# Mutating a nanobody against an Exophiala ABM domain-containing protein

The target is an ABM domain-containing protein from Exophiala.

Target sequence: MPIPVLVTVYPESDKVSRVEELVKWVTEEVRKNEPAVSDYRSYEGRGDEPEHTVFMIFFHIENEEELHKRKSLPHHQHIAKVTDEEQLMRRPLKYVVLNGLTQWSR

Starting nanobody, numbered sequentially along the chain: QVQLQESGGGTVQPGGSLKLSCSAAPELTYVIRAMGWFRQAPGQEREFVAGILVVEGDTYYADSVKGRFTISRDNAMNAVYLQMNSVKAEDTAVYYCAAGLGFDEEALLKRRFYWGQGTQVTVSS

Folding the sequences together gives this model.
């Protein structure tokens, strides 16, 4: 059964636009190159100050083994490299593997 | 909140051996790309001891410990180990586990986001 995952991205206050570009780029790379990923959504967290801006990425992945393998994929290596070289983040990404609790839709 | 947890410190005689362990919280498994050990003796600056790149497996050592210490990892347990052999009085220090997002030696040395609480190693006759 696919597992729900939430990733939170914490850009430096002066790097928000650059990180947004990378989030959009990696979204397309995931669509093309990660068939184990489904129901992928990303959001910019509207904050009152730039130092509070986050991006939140929600998706399902087939299993935890597939989640572990992502670090070795070229697009994830590329993002990690760019993030480090340009010092884009005020703190590391946060991954939370979720358990379903409640759900409904109209 | 505890993100890196060290264990294995203690007292050891010169020439002896000791193995340190460090485990990362499960949620860090997906973001950490480098782990390593630093140490600090009283009145000294914290210094690099050994490091490992999580994806690549490459290892790096301070000159003072090469040939005596070995860093290794257990990917299944999200842990790293420091095997300390042929220990010397100079190895007496608090040993800290550290973790970061780098993917080369320079990033390992300069950019760490997570630190453990430290574990004391005392080499005494």
């Amino acid at each position: 059964m696919p597992i729900p995952v939430l990733v939170t991205v914490y850009p430096e206050s002066d790097k928000v636009s650059r990180v947004e570009e990378l989030v959009k780029w990696v979204t397309e790379e995931v669509r093309k190159n990660e068939p184990a990923v489904s129901d992928y959504r990303s959001y910019e967290g509207r904050g009152d100050e730039p130092e509070h801006t986050v991006f939140m990425i929600f998706f399902h992945i087939e299993n935890e083994e597939e989640l572990h393998k992502r670090k070795s994929l070229p697009h994830h290596q590329h993002i990690a490299k760019v993030t480090d070289e340009e010092q884009l983040m005020r703190r590391p990404l946060k991954y939370v593997v979720l358990n379903g609790l409640t759900q409904w839709s109209r | 909140q505890v993100q890196l947890q060290e264990s294995g410190g203690g007292t050891v005689q010169p020439g002896g051996s000791l193995k340190l362990s460090c485990s990362a919280a499960p949620e860090l498994t997906y973001v950490i790309r480098a782990m390593g050990w630093f140490r600090q003796a009283p009145g000294q600056e914290r210094e690099f001891v050994a490091g490992i790149l999580v994806v690549e497996g490459d290892t790096y050592y301070a000159d003072s410990v090469k040939g005596r210490f070995t860093i290794s990892r257990d990917n299944a347990m999200n842990a790293v180990y420091l095997q300390m052999n042929s220990v010397k009085a100079e190895d007496t220090a608090v040993y800290y586990c550290a973790a970061g997002l780098g993917f080369d030696e320079e990033a390992l040395l300069k950019r760490r986001f997570y630190w453990g609480q430290g574990t004391q190693v005392t080499v005494s006759s």

All structures and outcomes here come from computation, with each interface scored rather than measured in the lab.

## 1. L28Y, G102I, F103A

With L28Y in CDR1 and G102I and F103A in CDR3, predicted affinity rises. Ala103 gives up the phenylalanine's contact with target Lys81, but Tyr28 now reaches target Pro92 and Ile102 meets target Asp84. Binder Glu27 also gains a backbone-to-backbone hydrogen bond with target strand residue Tyr95. No single mutation can take the credit, and all three carry forward.

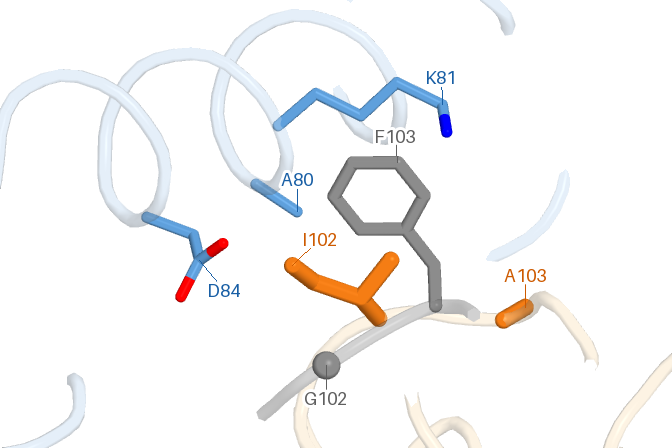
F103A and G102I, with old side chains gray, new ones orange, and target Ala80, Lys81 and Asp84 blue. Each close-up shows one of several predicted models, with close polar atoms joined by dashes; only those that persist from model to model count as bonds in the text.

## 2. T29I, V55N

Adding T29I and V55N gives a better predicted binder, so both stay. Ile29 keeps the backbone hydrogen bond to target Lys71 and rests against His68. In CDR2, Val55 only leaned on target Lys71, whereas Asn55 also hydrogen-bonds to the target's Ser72 and His68 backbone. An amide plausibly suits this polar stretch of helix.

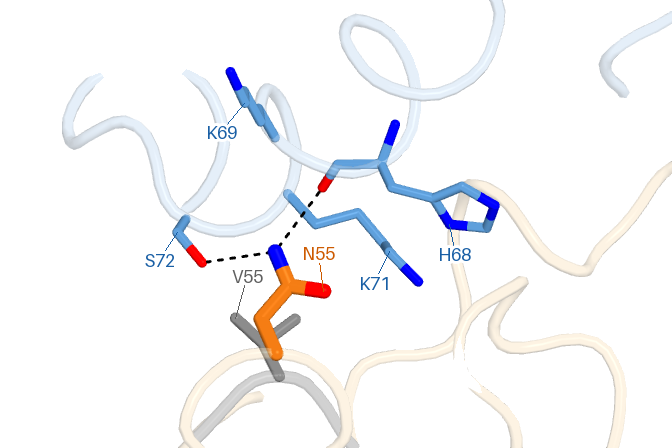
V55N beside target His68, Lys69, Lys71 and Ser72.

## 3. I32M, I102T, R112H

I32M, I102T and R112H leave predicted affinity about level and are not kept. Met32 retains the hydrogen bond to target Lys71, which uses the binder's backbone. Thr102 trades target Lys81 and Asp84 for Ala80, and position 112 only grazes the target with either side chain.

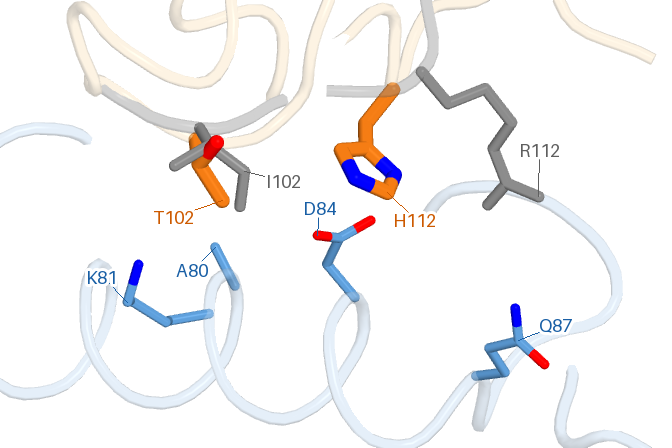
I102T and R112H with target Ala80, Lys81, Asp84 and Gln87.

## 4. R33K

R33K in CDR1 makes predicted affinity fall sharply. Lysine still lies against target Lys71, but hydrogen-bonds to the target backbone at His76 instead of Lys71. Binder Ala76 also loses its bond to target His68. The charge is unchanged, so the trouble may be how lysine fits here.

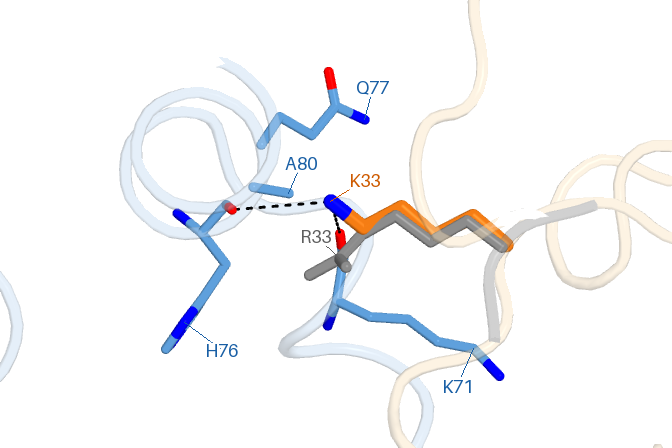
R33K among target Lys71, His76, Gln77 and Ala80.

## 5. V54L, L101F, R111G

The candidate with V54L, L101F and R111G is superior by the score and becomes the best design so far. Positions 54 and 111 lose only marginal contacts with target Lys71 and Asp84. Phe101 takes over the leucine's place on target Pro92. Aromatic rings often stack well on proline, which may explain the gain, although L101F is not tested alone.

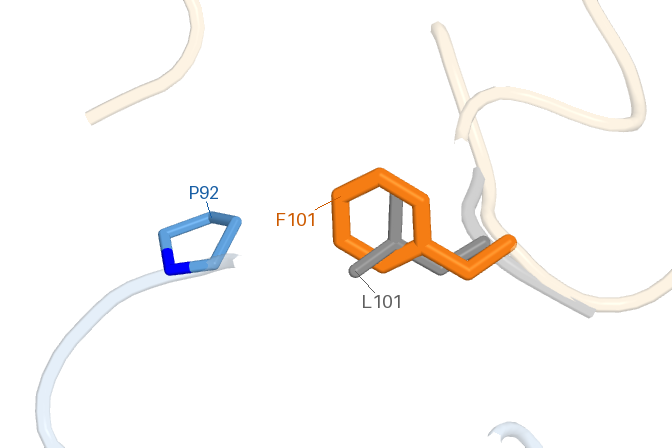
L101F next to target Pro92.

## 6. P26H, I32V

P26H with I32V is expected to give a weaker binder. His26 just brushes target Glu64, and Val32 keeps the backbone bond to target Lys71. However, binder Asn55 and Ala76 both lose hydrogen bonds to target His68, suggesting an indirect effect through the seating of CDR1.

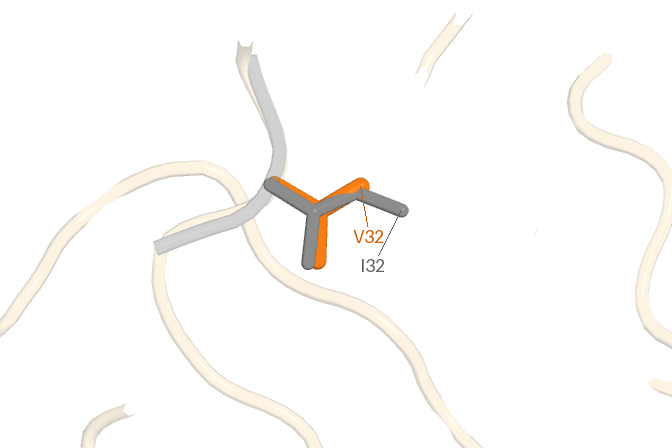
I32V, with no target residue near enough to draw.

## 7. V31I

V31I makes no real difference to predicted affinity. Isoleucine touches the same target residues as valine, Leu93 and Tyr95, so its extra carbon finds no new partner. Val31 stays.

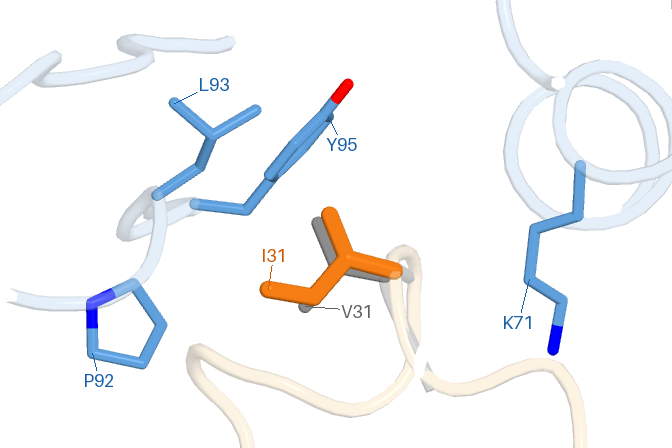
V31I with target Lys71, Pro92, Leu93 and Tyr95.

## 8. V31A, E56D

Combining V31A and E56D yields a poorer predicted binder. Ala31 still reaches target Tyr95 but no longer Leu93, while Asp56 loses the glutamate's light contact with target Ser72 and Gln77. Neighbouring binder Asn55 loses both its hydrogen bonds to the target. Either shortened side chain could be responsible.

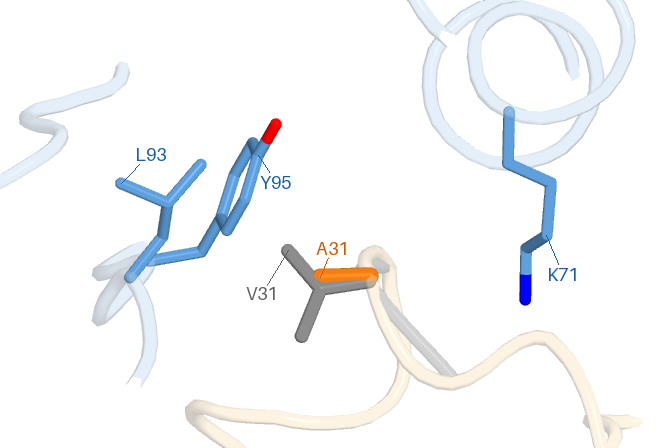
V31A near target Lys71, Leu93 and Tyr95.

## 9. Y30M, I32Q, I102R

Y30M, I32Q and I102R together are far inferior by the score. In the best design so far, Tyr30 hydrogen-bonds to target Glu64 and nestles among target Leu67, His68 and Tyr95. Losing it is a plausible cause, but this candidate cannot be placed reliably, so its contacts are unknown.

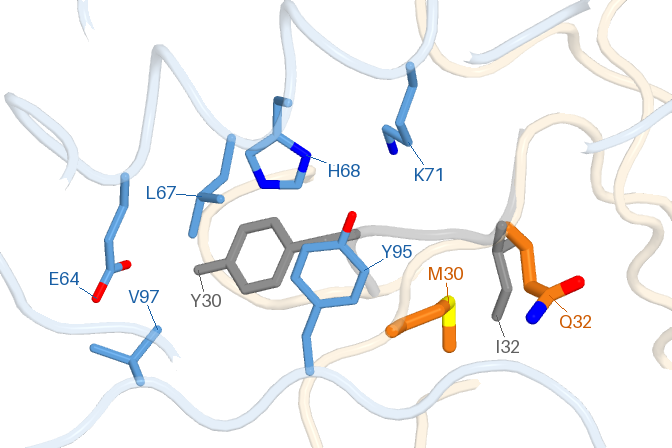
Y30M and I32Q laid onto the earlier design's pose, with target Glu64, Leu67, His68, Lys71 and Tyr95.

## 10. D104E

With D104E in CDR3, predicted affinity falls. Asp104 has no steady partner at this stage, whereas Glu104 forms a salt bridge with target Lys81. That looks favorable, so the contacts do not explain the result.

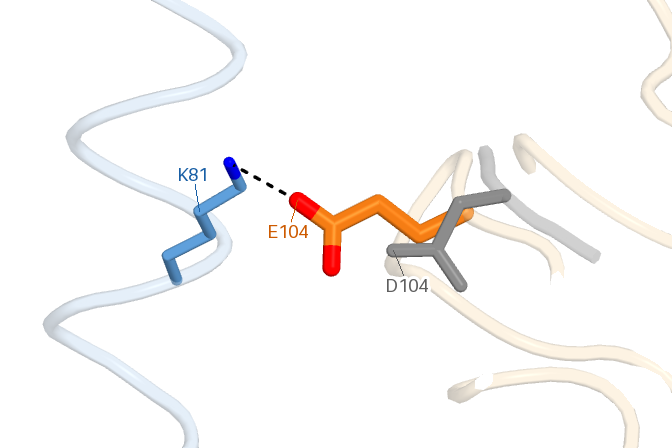
D104E beside target Lys81.

## 11. V31Y, R112L

V31Y plus R112L makes a much poorer predicted binder. Tyr31 keeps target Leu93 and Tyr95 and adds Pro92. Leu112 loses the salt bridge that Arg112 now makes with target Asp84. The missing charge pair, the bulk of the ring, or both may be to blame.

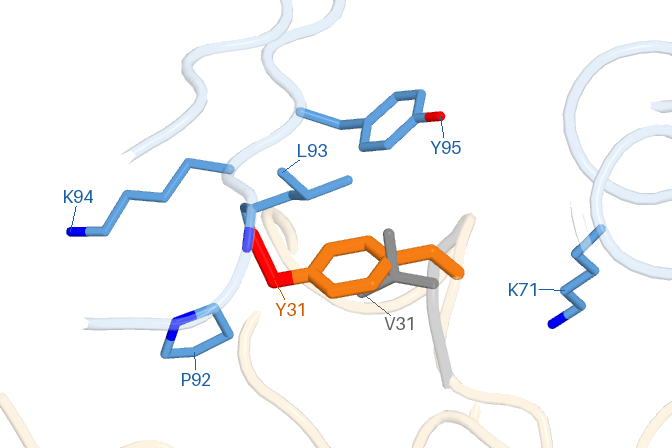
V31Y with target Pro92, Leu93, Lys94 and Tyr95.

## 12. Y30L, L54Q, Y114T

After Y30L, L54Q and Y114T, predicted affinity falls steeply. Leu30 still sits against target Leu67, His68 and Tyr95 but has no hydroxyl for Glu64. Thr114 loses the tyrosine's contact with target Pro92, and position 54 has no steady contact either way. Binder Glu27, Asn55 and Ala76 lose hydrogen bonds too, so the disturbance seems to spread.

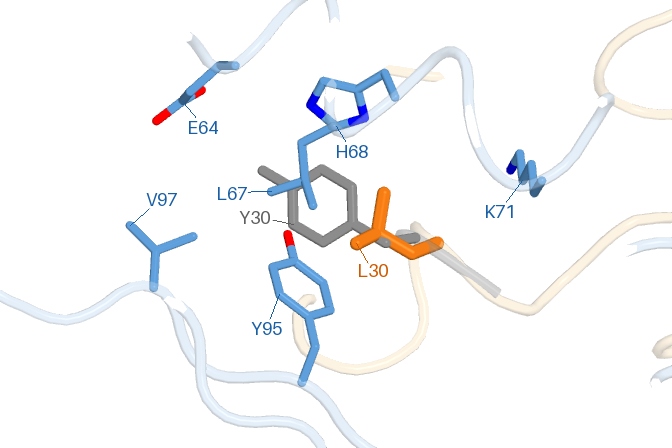
Y30L among target Glu64, Leu67, His68 and Tyr95.

## 13. Y30R

Y30R alone is expected to give a far weaker binder, and no trustworthy binding arrangement emerges. This isolates position 30. Arginine could in principle pair with target Glu64, but it probably cannot replace a flat ring against the target's Leu67, His68 and Tyr95.

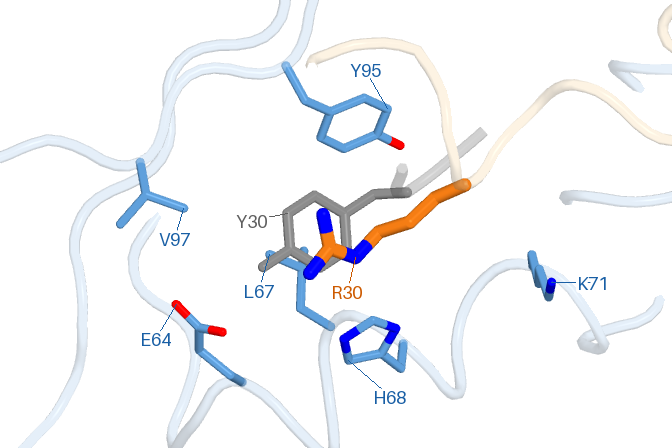
Y30R with target Glu64, Leu67, His68 and Tyr95.

## 14. R33A

R33A produces a better predicted binder and is kept. Alanine gives up the arginine's hydrogen bonds to the target backbone at Lys71 and His76, and hardly meets the target. Meanwhile, binder Asn55 and Glu56 gain contacts with target Ser72, and Tyr30 settles against target Glu64. Since lysine fares far worse than arginine, a long cation may carry a cost here that arginine's bonding partly repays and alanine avoids.

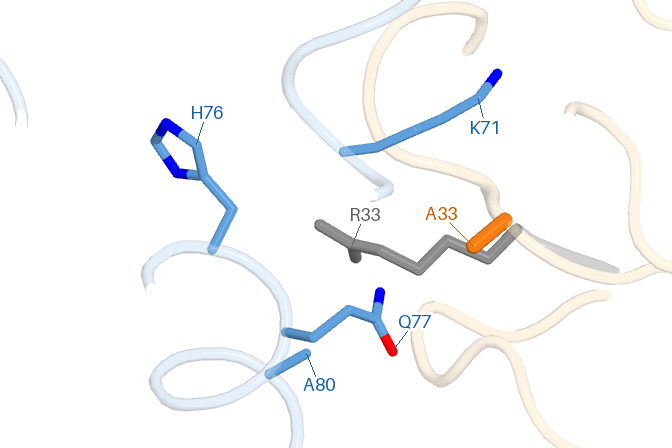
R33A near target Lys71, His76, Gln77 and Ala80.

## 15. V31I

V31I, now alongside Ala33, again scores about the same and is not adopted. Either side chain covers target Leu93 and Tyr95.

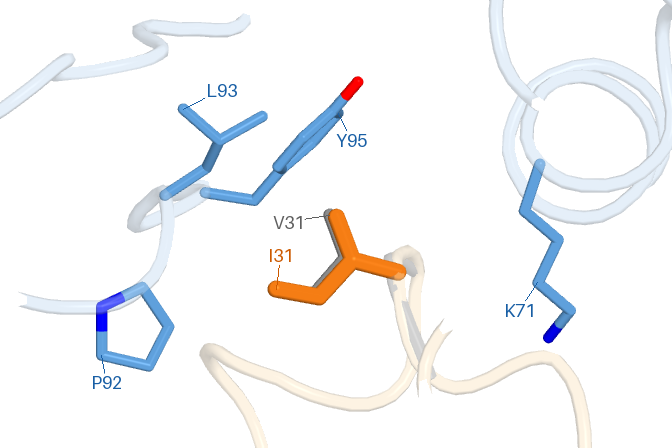
V31I beside target Lys71, Pro92, Leu93 and Tyr95.

## 16. A34V

With A34V, predicted affinity holds steady. Neither residue at this CDR1 position makes lasting contact with the target, and Ala34 remains.

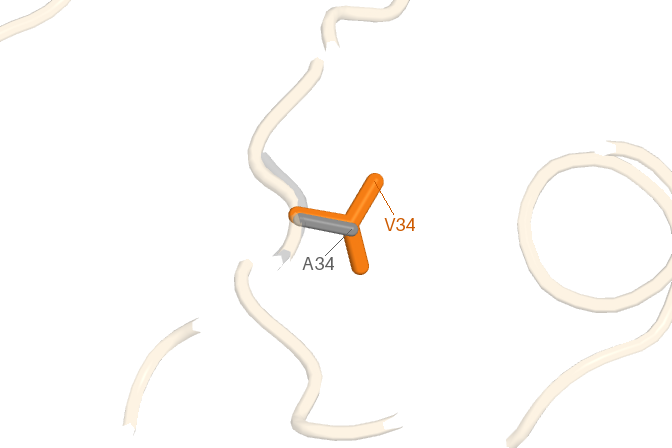
A34V, with no target residue within drawing range.

## 17. V31I, D104E, L109K

V31I, D104E and L109K give a comparable predicted binder, and none is retained. Ile31 keeps the valine's contacts, and position 109 stays off the target. Asp104 by now forms its own salt bridge with target Lys81, so glutamate only reproduces it.

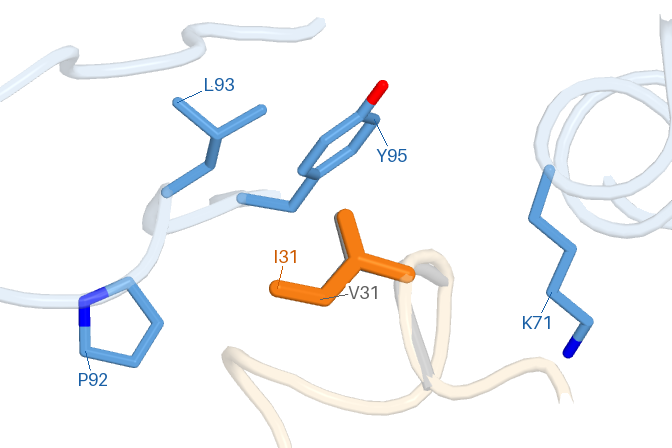
V31I near target Pro92, Leu93 and Tyr95.

## 18. V31I, A34V, D58R

The combination of V31I, A34V and D58R roughly ties with the best design so far, which stands. Ile31 again meets target Leu93 and Tyr95, while positions 34 and 58 have no steady target partner. Binder Glu56 loses its hydrogen bond to target Ser72 at no evident net cost.

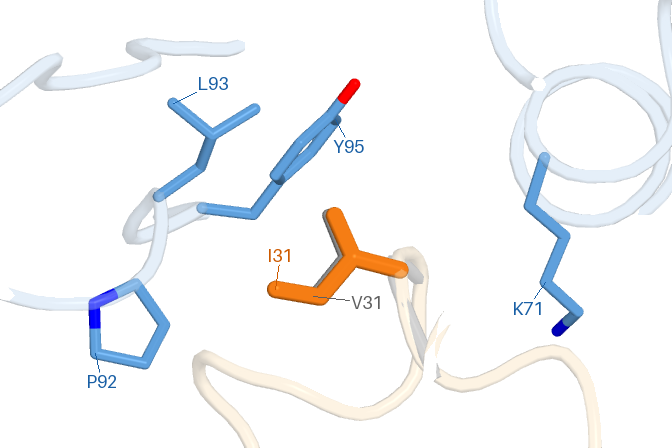
V31I shown with target Lys71, Leu93 and Tyr95.

## 19. I29K, L54V, I102L

The candidate carrying I29K, L54V and I102L is inferior by the score. Lys29 gains a salt bridge with target Glu64, and Val54 makes fuller contact with target Lys71, but binder positions 29 and 32 both lose their backbone bonds to Lys71. Leu102 no longer reaches target Asp84, and binder Asp104 loses its bridge to target Lys81. These losses may outweigh the new charge pair.

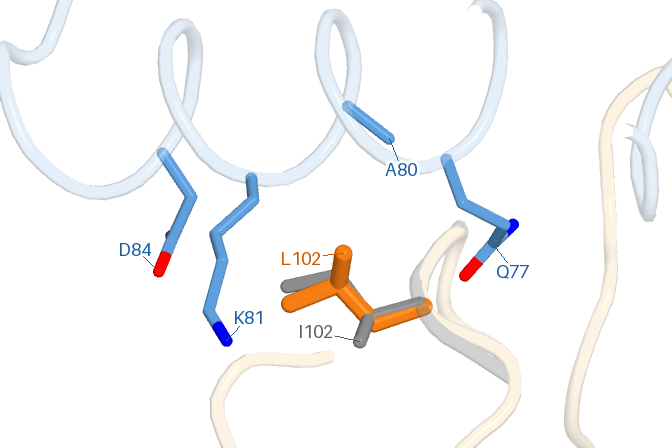
I102L with target Gln77, Ala80, Lys81 and Asp84.

## What this target wants from a binder

Candidate 14 is the best overall and a far better predicted binder than the start. It carries L28Y, T29I, R33A, V54L, V55N, L101F, G102I, F103A and R111G.

Final sequence: QVQLQESGGGTVQPGGSLKLSCSAAPEYIYVIAAMGWFRQAPGQEREFVAGILLNEGDTYYADSVKGRFTISRDNAMNAVYLQMNSVKAEDTAVYYCAAGFIADEEALLKGRFYWGQGTQVTVSS

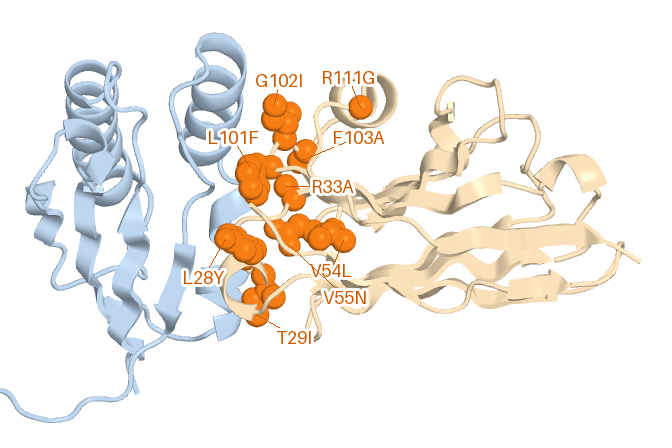
The final complex, with the target pale blue, the binder pale orange, and side chains that differ from the start as orange spheres.

The predictions favor a CDR1 that spans the target's helix and strand. Binder position 30 wants tyrosine, with its ring against target Leu67, His68, Tyr95 and Val97 and a hydrogen bond to Glu64. Position 31 suits valine or isoleucine, and alanine is the best residue tried at 33. Backbone hydrogen bonds tie binder Glu27 to target Tyr95, and binder Ile29 and Ile32 to target Lys71.

Around that core, the favored design places polar Asn55 by target His68 and Ser72, and aromatic Tyr28, Phe101 and Tyr114 around target Pro92. Binder Ile102 lies on the target helix at Ala80, Lys81 and Asp84, where binder Asp104 and Arg112 supply complementary charges. Most of these preferences come from combined mutations, so they are less certain.

The predictions argue against replacing Tyr30 or putting lysine at 33 and, more tentatively, against alanine or tyrosine at 31. They also give no reason to trade backbone hydrogen bonds for a new salt bridge.